The binder covered a patch of Penaeus ribonuclease H where the face of a helix lay beside an exposed strand, with charged loops and further helices around the rim. It was a minibinder of 64 residues. All structures and outcomes here were computed, so experiments might show different effects on binding.

Target sequence: MPFYAVARGHSPGVYTSWPDAQAQINGYTAARYKKFDTKDEAEEFVKENALKASGRPPREKASGDSQVDDEGYLVVYSVGVCEFHGKSGQKSGCGVFFAEDHERNVSVPLKGKASNNAADIQAATHALITAKAAGYDKVAVHTDSQFMINCMTSWLKNWKKKDWKKSDGESVKNKEELIELDKATEGLAVKWIHVKAKSGIVGNDEARKLAKVGAKQYEADA

Starting binder sequence: LNLSDARPKTLVELYAFTFAVAAEGRRRGLGAEALREFEEVVRKEYPPGMVRQYRRVFLRELRR

Co-folded model of the target and the binder:
């Protein structure tokens, strides 16, 4: 059972529900919160930061562990963004969120031609290769991309049998990106969880922030 | 380490390349040299933001 410590927020304290913790963080300048596996650790986090409430806390080692769901799957959020699509100055990037200040979080520009679908797929690829490298063998990818979910859960097997062509001979959209994502799932048990974009789901919002930072480094020359 | 001809063109290849070079650098005690060669190779195919991200991955694996 996760414990969400809110050290700086509207009502500091320890919460066992992410929505309740999120309500204390939204709209609060310089909010500070962290997830813990035990109540005692969460309470110590709140107490320690309360003593430092008048100043910026010292730089701390990342101490948020990635969440694991009830079935043992690593919880991860991946988001792709494509800003100013079809315009001069278009930017695209990928974000992956494991936990606040987690060293495995990813913030990178998109490789290749900017598009929302390409960014979503590459973000998920980054999530899976990062989780696999960390030793996880069961990953729950949370994404707001219904397109990618449909590809991976409903259409992938048939496309592979048909050499990535649809039954009418039309080429599969994002074939190269989907081949890479499919390759990244090898050796993993992966489930795909839909989350609604911009609906206050913190992991997805944090992944979007990481993607936007990554997009600022985008180079459109390929 | 003589990595000058390597071209990891996909993300899966980039990850495998990162892991392999970091592990070899660790094994040989040549982490700094391996990192420099790694960055030179990756820069050829990837934007600076990607190079920075995979430098972090590299260093994490190097410390194992």
């Amino acid at each position: 059972m996760p414990f969400y410590a809110v050290a700086r927020g509207h009502s500091p304290g320890v919460y066992t529900s992410w929505p309740d913790a999120q309500a204390q963080i939204n709209g609060y300048t310089a909010a500070r919160y962290k997830k813990f596996d035990t109540k005692d650790e969460a309470e110590e986090f709140v107490k320690e930061n309360a003593l430092k409430a008048s100043g910026r806390p010292p730089r701390e080692k990342a101490s948020g562990d990635s969440q694991v769901d009830d079935e043992g799957y690593l919880v991860v959020y991946s988001v792709g963004v494509c800003e100013f699509h079809g315009k001069s100055g278009q930017k695209s990037g990928c974000g992956v969120f494991f936990a606040e200040d987690h060293e495995r979080n990813v913030s990178v520009p998109l490789k290749g031609k900017a598009s929302n679908n390409a960014a979503d797929i590459q973000a998920a690829t980054h999530a899976l290769i990062t989780a696999k490298a960390a030793g996880y063998d069961k990953v729950a990818v949370h994404t707001d991309s219904q397109f990618m979910i449909n590809c991976m859960t409903s259409w992938l097997k048939n496309w592979k049998k048909k050499d990535w062509k649809k039954s009418d001979g039309e080429s599969v959209k994002n074939k190269e990106e989907l081949i890479e994502l499919d390759k990244a799932t090898e050796g993993l048990a992966v489930k795909w969880i839909h989350v609604k974009a911009k609906s206050g789901i913190v992991g997805n919002d944090e992944a979007r922030k990481l993607a936007k930072v990554g997009a600022k480094q985008y180079e459109a020359d390929a | 380490l003589n990595l000058s001809d390597a071209r990891p063109k996909t993300l899966v290849e980039l990850y495998a390349f990162t892991f392999a070079v970091a592990a070899e650098g660790r094994r040989r005690g040549l982490g700094a040299e391996a990192l420099r060669e790694f960055e030179e190779v990756v820069r050829k195919e990837y934007p600076p933001g990607m190079v920075r991200q995979y430098r972090r991955v590299f260093l994490r694996e190097l410390r194992r």

At the start, the binder's first helix lay across the helical side of the patch, with L11 on target T125 and H126, V12 on target K183, Y15 on target I129 and A133, and F19 also on A133. Just ahead of that helix, T10 rested on target E180.

Binder Y46 and P47, in the loop before the third helix, met target K111 and P109, respectively. The third helix then followed the strand, placing M50 against target V108, P109 and H126, and Q53 against target V106 and V108. Its Y54 hydrogen-bonded to target H126, R52 to target Q217, and R56 and R60 to the backbone of target E103.

The first design carried L11H and ranked worse than the start. Leucine had rested on target T125 and H126, whereas with histidine the binder could not be placed reliably, leaving no new contacts to read. A polar ring was probably a poor substitute for an aliphatic side chain there. The starting sequence remained the working design.

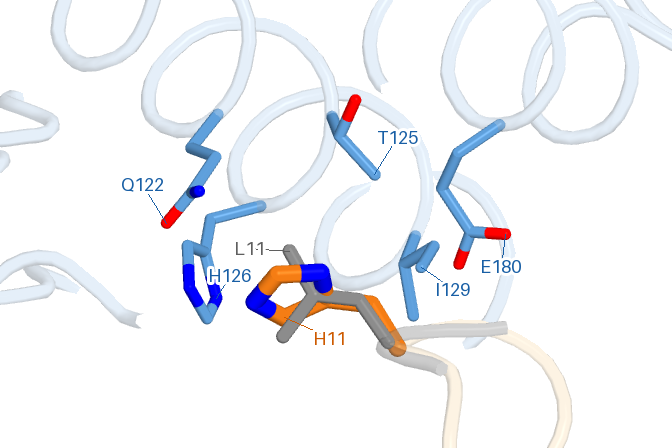
Binder edit L11H, with the old side chain in gray, the new one in orange, and target Q122, T125, H126, I129 and E180 in blue. Dashes in these pictures mark polar contacts in a single prediction; a bond that most other predictions lack is treated as absent in the text.

With L11P and M50V together, the modelled interface deteriorated. Both original side chains had touched target H126, from different binder helices, and again the new pose was too uncertain to interpret. Proline and valine both have less reach than the residues they replaced, but their effects could not be separated. Neither was kept.

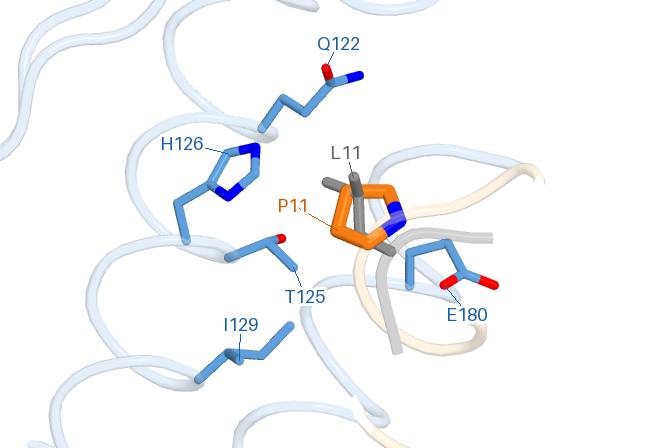
Binder edit L11P beside target Q122, T125, H126, I129 and E180.

Q53H, in the third helix, ranked far better. Histidine lay on the same target strand residues as glutamine had, V106 and V108, while binder P47 gained contact with target K111 and binder M50 lost target P109. A flat, less flexible ring may have fitted the valines more closely while retaining polar atoms, although such modest contact changes did not explain the size of the gain. This became the working design.

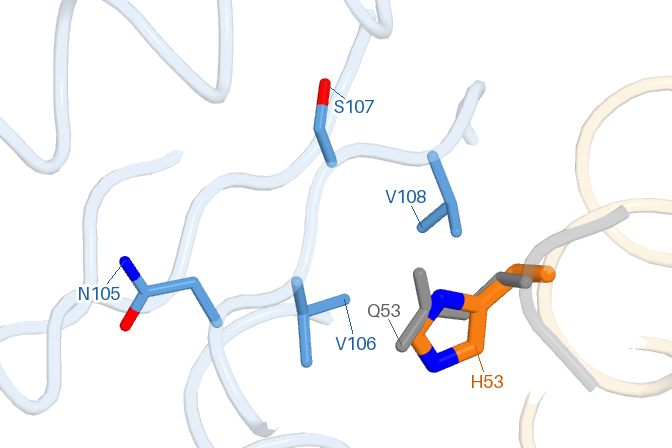
Binder edit Q53H with target N105, V106, S107 and V108.

R56N left the ranking about where it was. In the working design, this third-helix arginine only grazed target E103 and N105, and asparagine found no lasting partner. Binder R60, a turn further along, regained its hydrogen bond to the backbone of target E103. There seemed to be little to lose at position 56, and the edit was not carried forward.

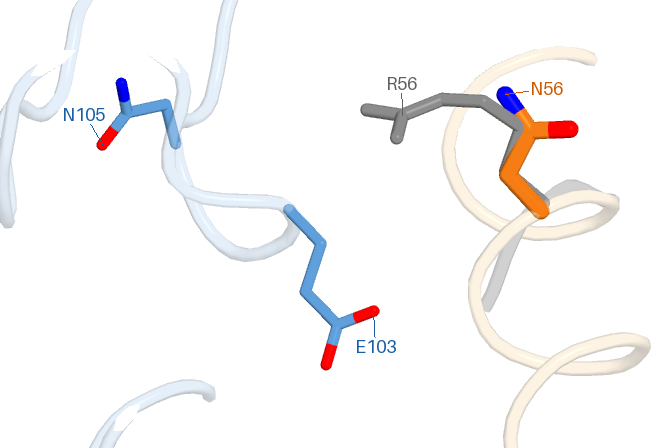
Binder edit R56N near target E103 and N105.

The next design, H53F, ranked worse. Phenylalanine still covered target V106 and V108, but binder P47 lost target P109, and binder M50 exchanged target H126 for P109. Binder R60 gained a backbone hydrogen bond and a salt bridge with target E103, evidently without making up the difference. Since histidine outranked both glutamine and phenylalanine, the site may have favored a compact, polar ring over simple hydrophobic bulk. H53 stayed.

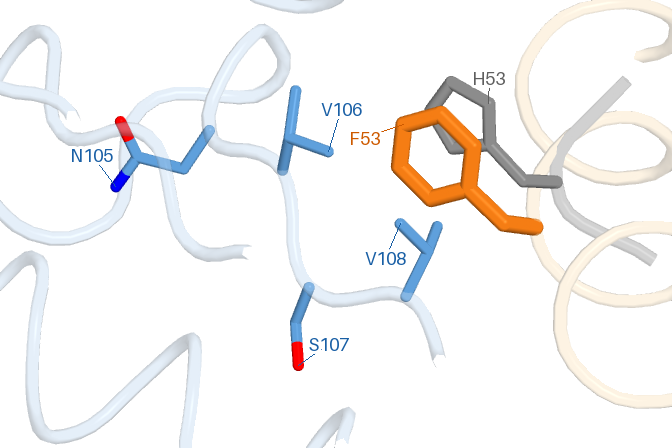
Binder edit H53F alongside target N105 through V108.

R56H made no appreciable difference. Like asparagine, histidine gave up the arginine's glancing contact with target E103 and N105 and formed nothing stable in its place. That again suggested a peripheral position, and the working design kept its arginine.

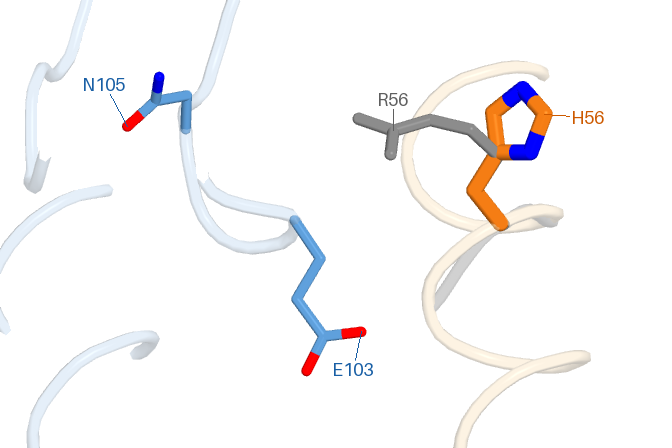
Binder edit R56H with target E103 and N105.

Back in the first helix, F19W ranked about level with the working design. Phenylalanine had leaned on target A133, whereas tryptophan had no persistent contact with the target. An alanine offers little surface to bury, which may be why losing it mattered so little. F19 was retained.

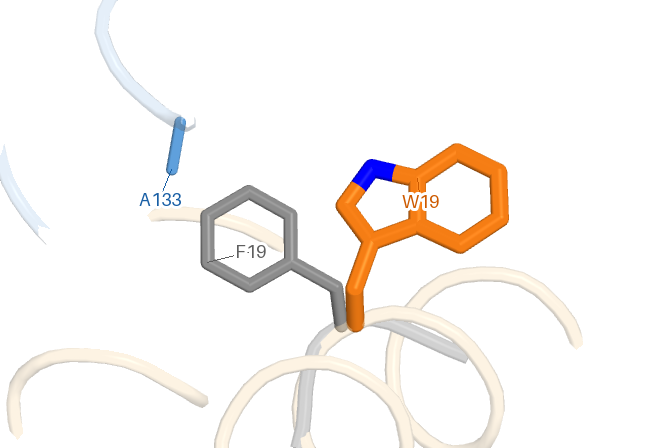
Binder edit F19W next to target A133.

When P48A and Y54F were made together in the third helix, the modelled interface improved. Proline had rested against target E219, which alanine only brushed. Phenylalanine preserved the ring contact with target H126 but lacked the hydroxyl for tyrosine's hydrogen bond. Binder Y15 now both hydrogen-bonded to H126 and packed against it, leaving target T130 and A133. Binder F19 also gained target I129, while binder V12 lost target A184.

One reading is that removing the hydroxyl at position 54 freed the target histidine to pair with binder Y15, seating the first helix more favorably. Neither edit was tried alone, however, so the credit belonged to the pair. Both joined H53 in the working design.

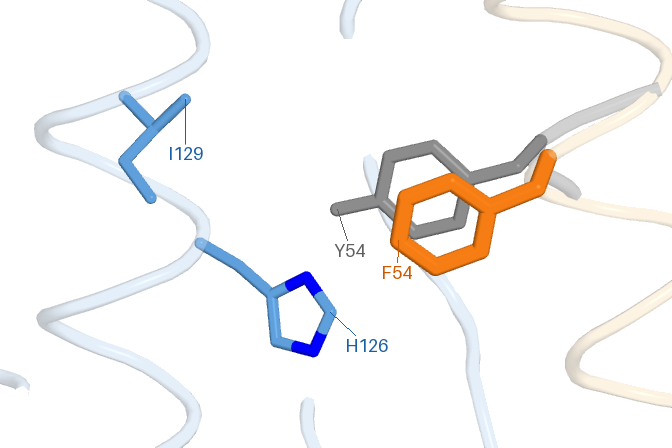
Binder edit Y54F with target H126 and I129.

A design combining A48V and R63V ranked essentially the same. At the start of the third helix, valine lost alanine's faint contact with target E219, and at the far end the salt bridge from binder R63 to target E103 disappeared. Neither valine engaged the target. Exposed salt bridges often contribute little because water competes for both charges, and that may have applied here. The pair was set aside.

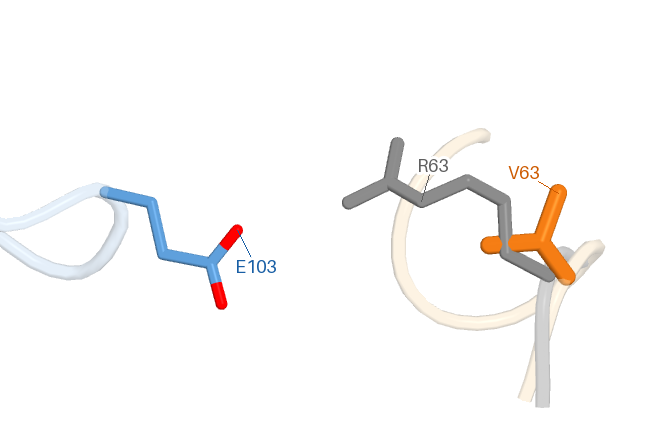
Binder edit R63V opposite target E103.

After R56S, the modelled interface was neither better nor worse. In the current working design, the arginine hydrogen-bonded to the backbone of target E103, and the much shorter serine held no contact. Even a defined hydrogen bond from this position therefore appeared dispensable. Serine was not adopted.

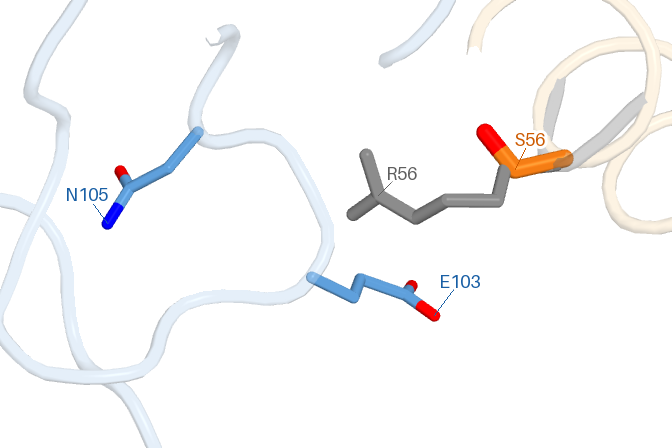
Binder edit R56S beside target E103 and N105.

A48P with F54H also left the ranking much as it stood. The restored proline only skimmed target E219, as alanine had, and histidine lost phenylalanine's packing against target H126. Meanwhile binder M50 moved from target P109 to H126, and binder P47 took up the contact with P109. Those neighbors may have compensated for the loss at position 54. The working design kept A48 and F54.

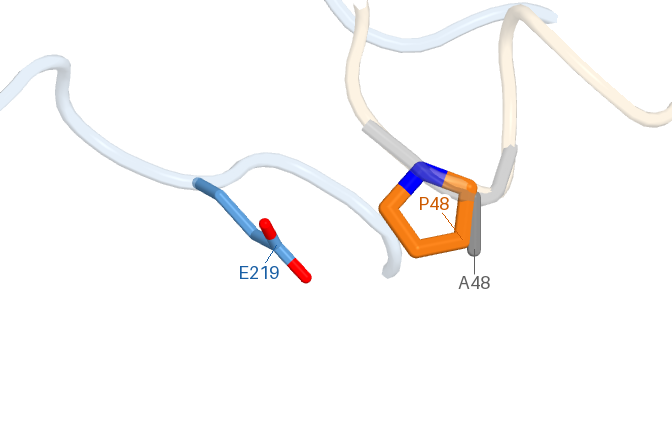
Binder edit A48P near target E219.

The combination of F19L and R64Y ranked worse. Phenylalanine had spanned target I129 and A133, while leucine scarcely reached A133. At the binder's C terminus, where arginine had no regular partner, tyrosine lay against target R59 and hydrogen-bonded to target R104. Binder E61 also formed a salt bridge with target R59, and binder V12 met target I129.

The added contacts thus brought no net benefit. Thinner packing on the target helix was a possible cause, but tryptophan had lost contact at position 19 without penalty in an earlier background, and the tyrosine could also have been responsible. Both edits were dropped.

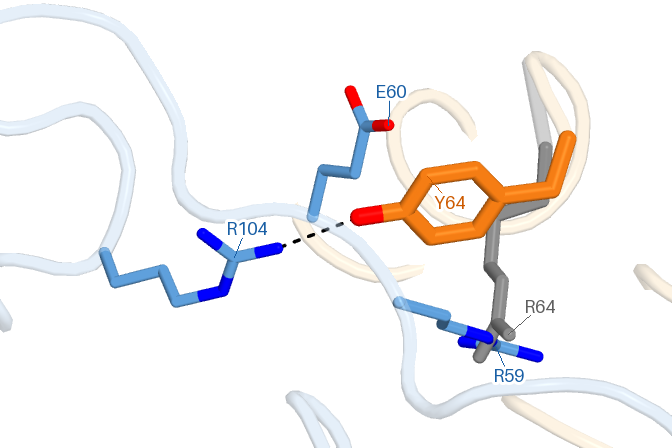
Binder edit R64Y with target R59, E60 and R104, the old binder laid onto the new pose.

With T10I and R64K, the modelled interface deteriorated sharply. Threonine had both touched and hydrogen-bonded to target E180, and isoleucine kept only the packing. Position 64 had no settled contact as either arginine or lysine. The binder's pose shifted, taking its F19 off target I129 and its R60 away from target R104, which ended both a packing contact and a close approach of like charges.

T10I was the likelier cause, though it was not isolated. A hydroxyl suits a carboxylate in a way that a hydrocarbon cannot, and a threonine just before a helix can also cap its first turn. The working design was left as it was.

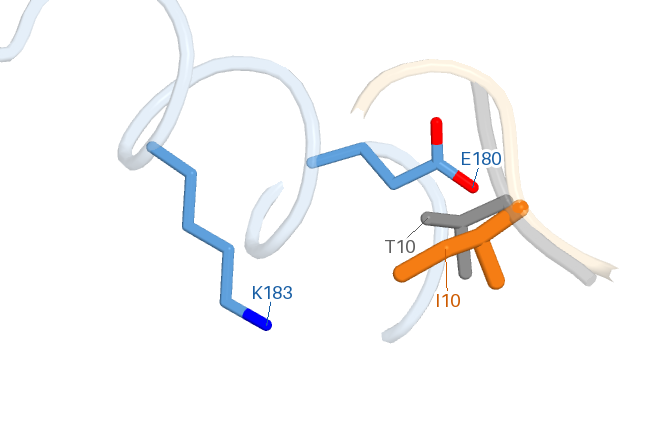
Binder edit T10I with target E180 and K183, the old binder superimposed on the new pose.

M50E, on its own, ranked worse. Methionine had stretched from the third helix over target V108 and P109. Glutamate kept P109 but left V108 and lay against target K111, with no salt bridge apparent. The probable cost was putting a charge where a flexible, nonpolar chain had covered a hydrophobic part of the strand. Methionine stayed.

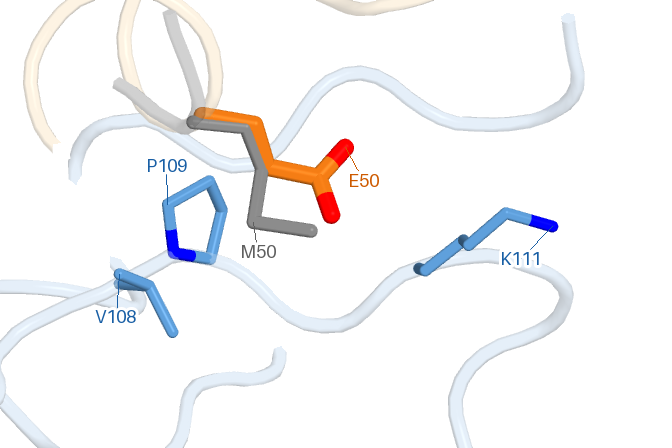
Binder edit M50E among target V108, P109 and K111.

Pairing L11I with R52A gave a ranking comparable to the working design's. Isoleucine preserved leucine's contacts with target Q122, T125 and H126 and added target K111, while alanine lost the arginine's hydrogen bond to target Q217. Unless opposing effects cancelled, position 11 accepted another aliphatic residue of the same size, and the bond at the rim mattered little. Neither edit was taken forward.

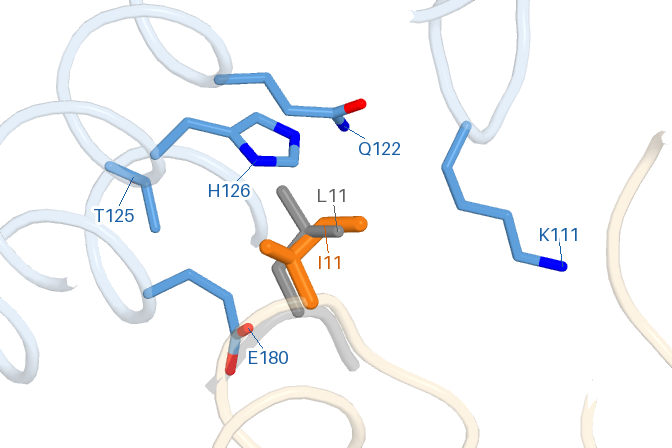
Binder edit L11I with target K111, Q122, T125, H126 and E180.

R63H produced no real change in rank. Histidine gave up the salt bridge to target E103 and established nothing else. This agreed with the earlier design containing R63V and suggested more directly that the charge pair added little. The arginine remained.

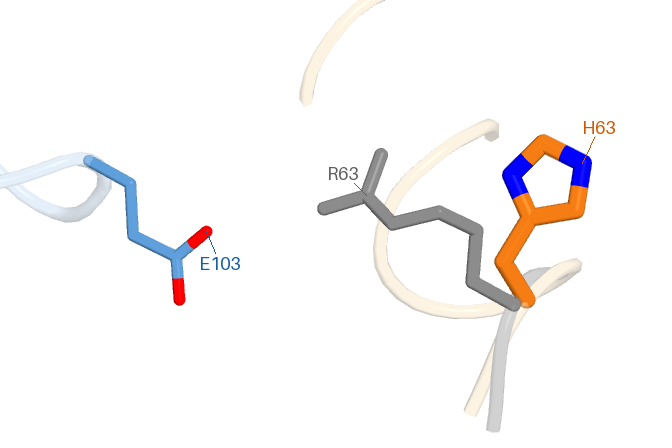
Binder edit R63H near target E103.

The best design overall carried P48A, Q53H and Y54F. It ranked far better than the start, and its interface was predicted with confidence.

Final binder sequence: LNLSDARPKTLVELYAFTFAVAAEGRRRGLGAEALREFEEVVRKEYPAGMVRHFRRVFLRELRR

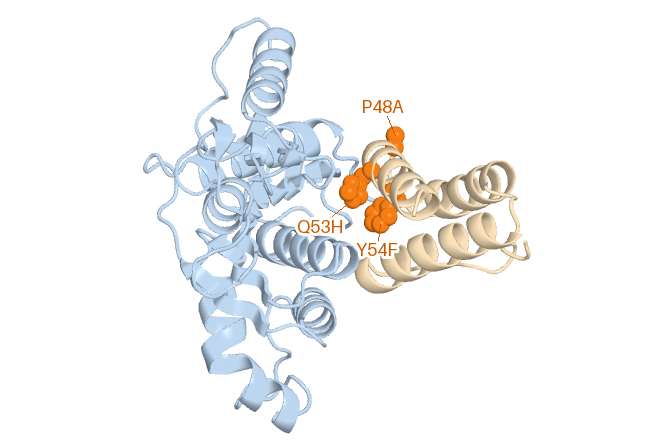
The whole final complex, with the target in pale blue, the binder in pale orange, and side chains that differ from the start as orange spheres.

On the target's strand, the predictions favored a compact, polar ring at binder position 53, over target V106 and V108, where histidine gave the clearest gain from a single edit. Beside it they favored a nonpolar side chain such as M50 over target V108 and P109. On the helical side, they preferred leucine or isoleucine at binder position 11, against target Q122, T125 and H126. The best arrangement also had binder F54, introduced together with A48, against target H126, binder Y15 supplying the hydrogen bond to that histidine, and binder F19 across target I129 and A133. A small hydrogen-bonding residue at binder position 10, facing target E180, appeared important, although that evidence came from a paired edit.

Binder arginines 52, 56 and 63 could be replaced with little predicted effect, and extra contacts at the C terminus came with no overall gain. The predictions argued against histidine at 11, a negative charge at 50 and phenylalanine at 53, and against the pairs L11P with M50V, F19L with R64Y, and especially T10I with R64K. Overall, they favored well-fitted packing on the target's strand and around its H126, with the hydrogen bond to its E180 preserved, over further polar contacts at the rim.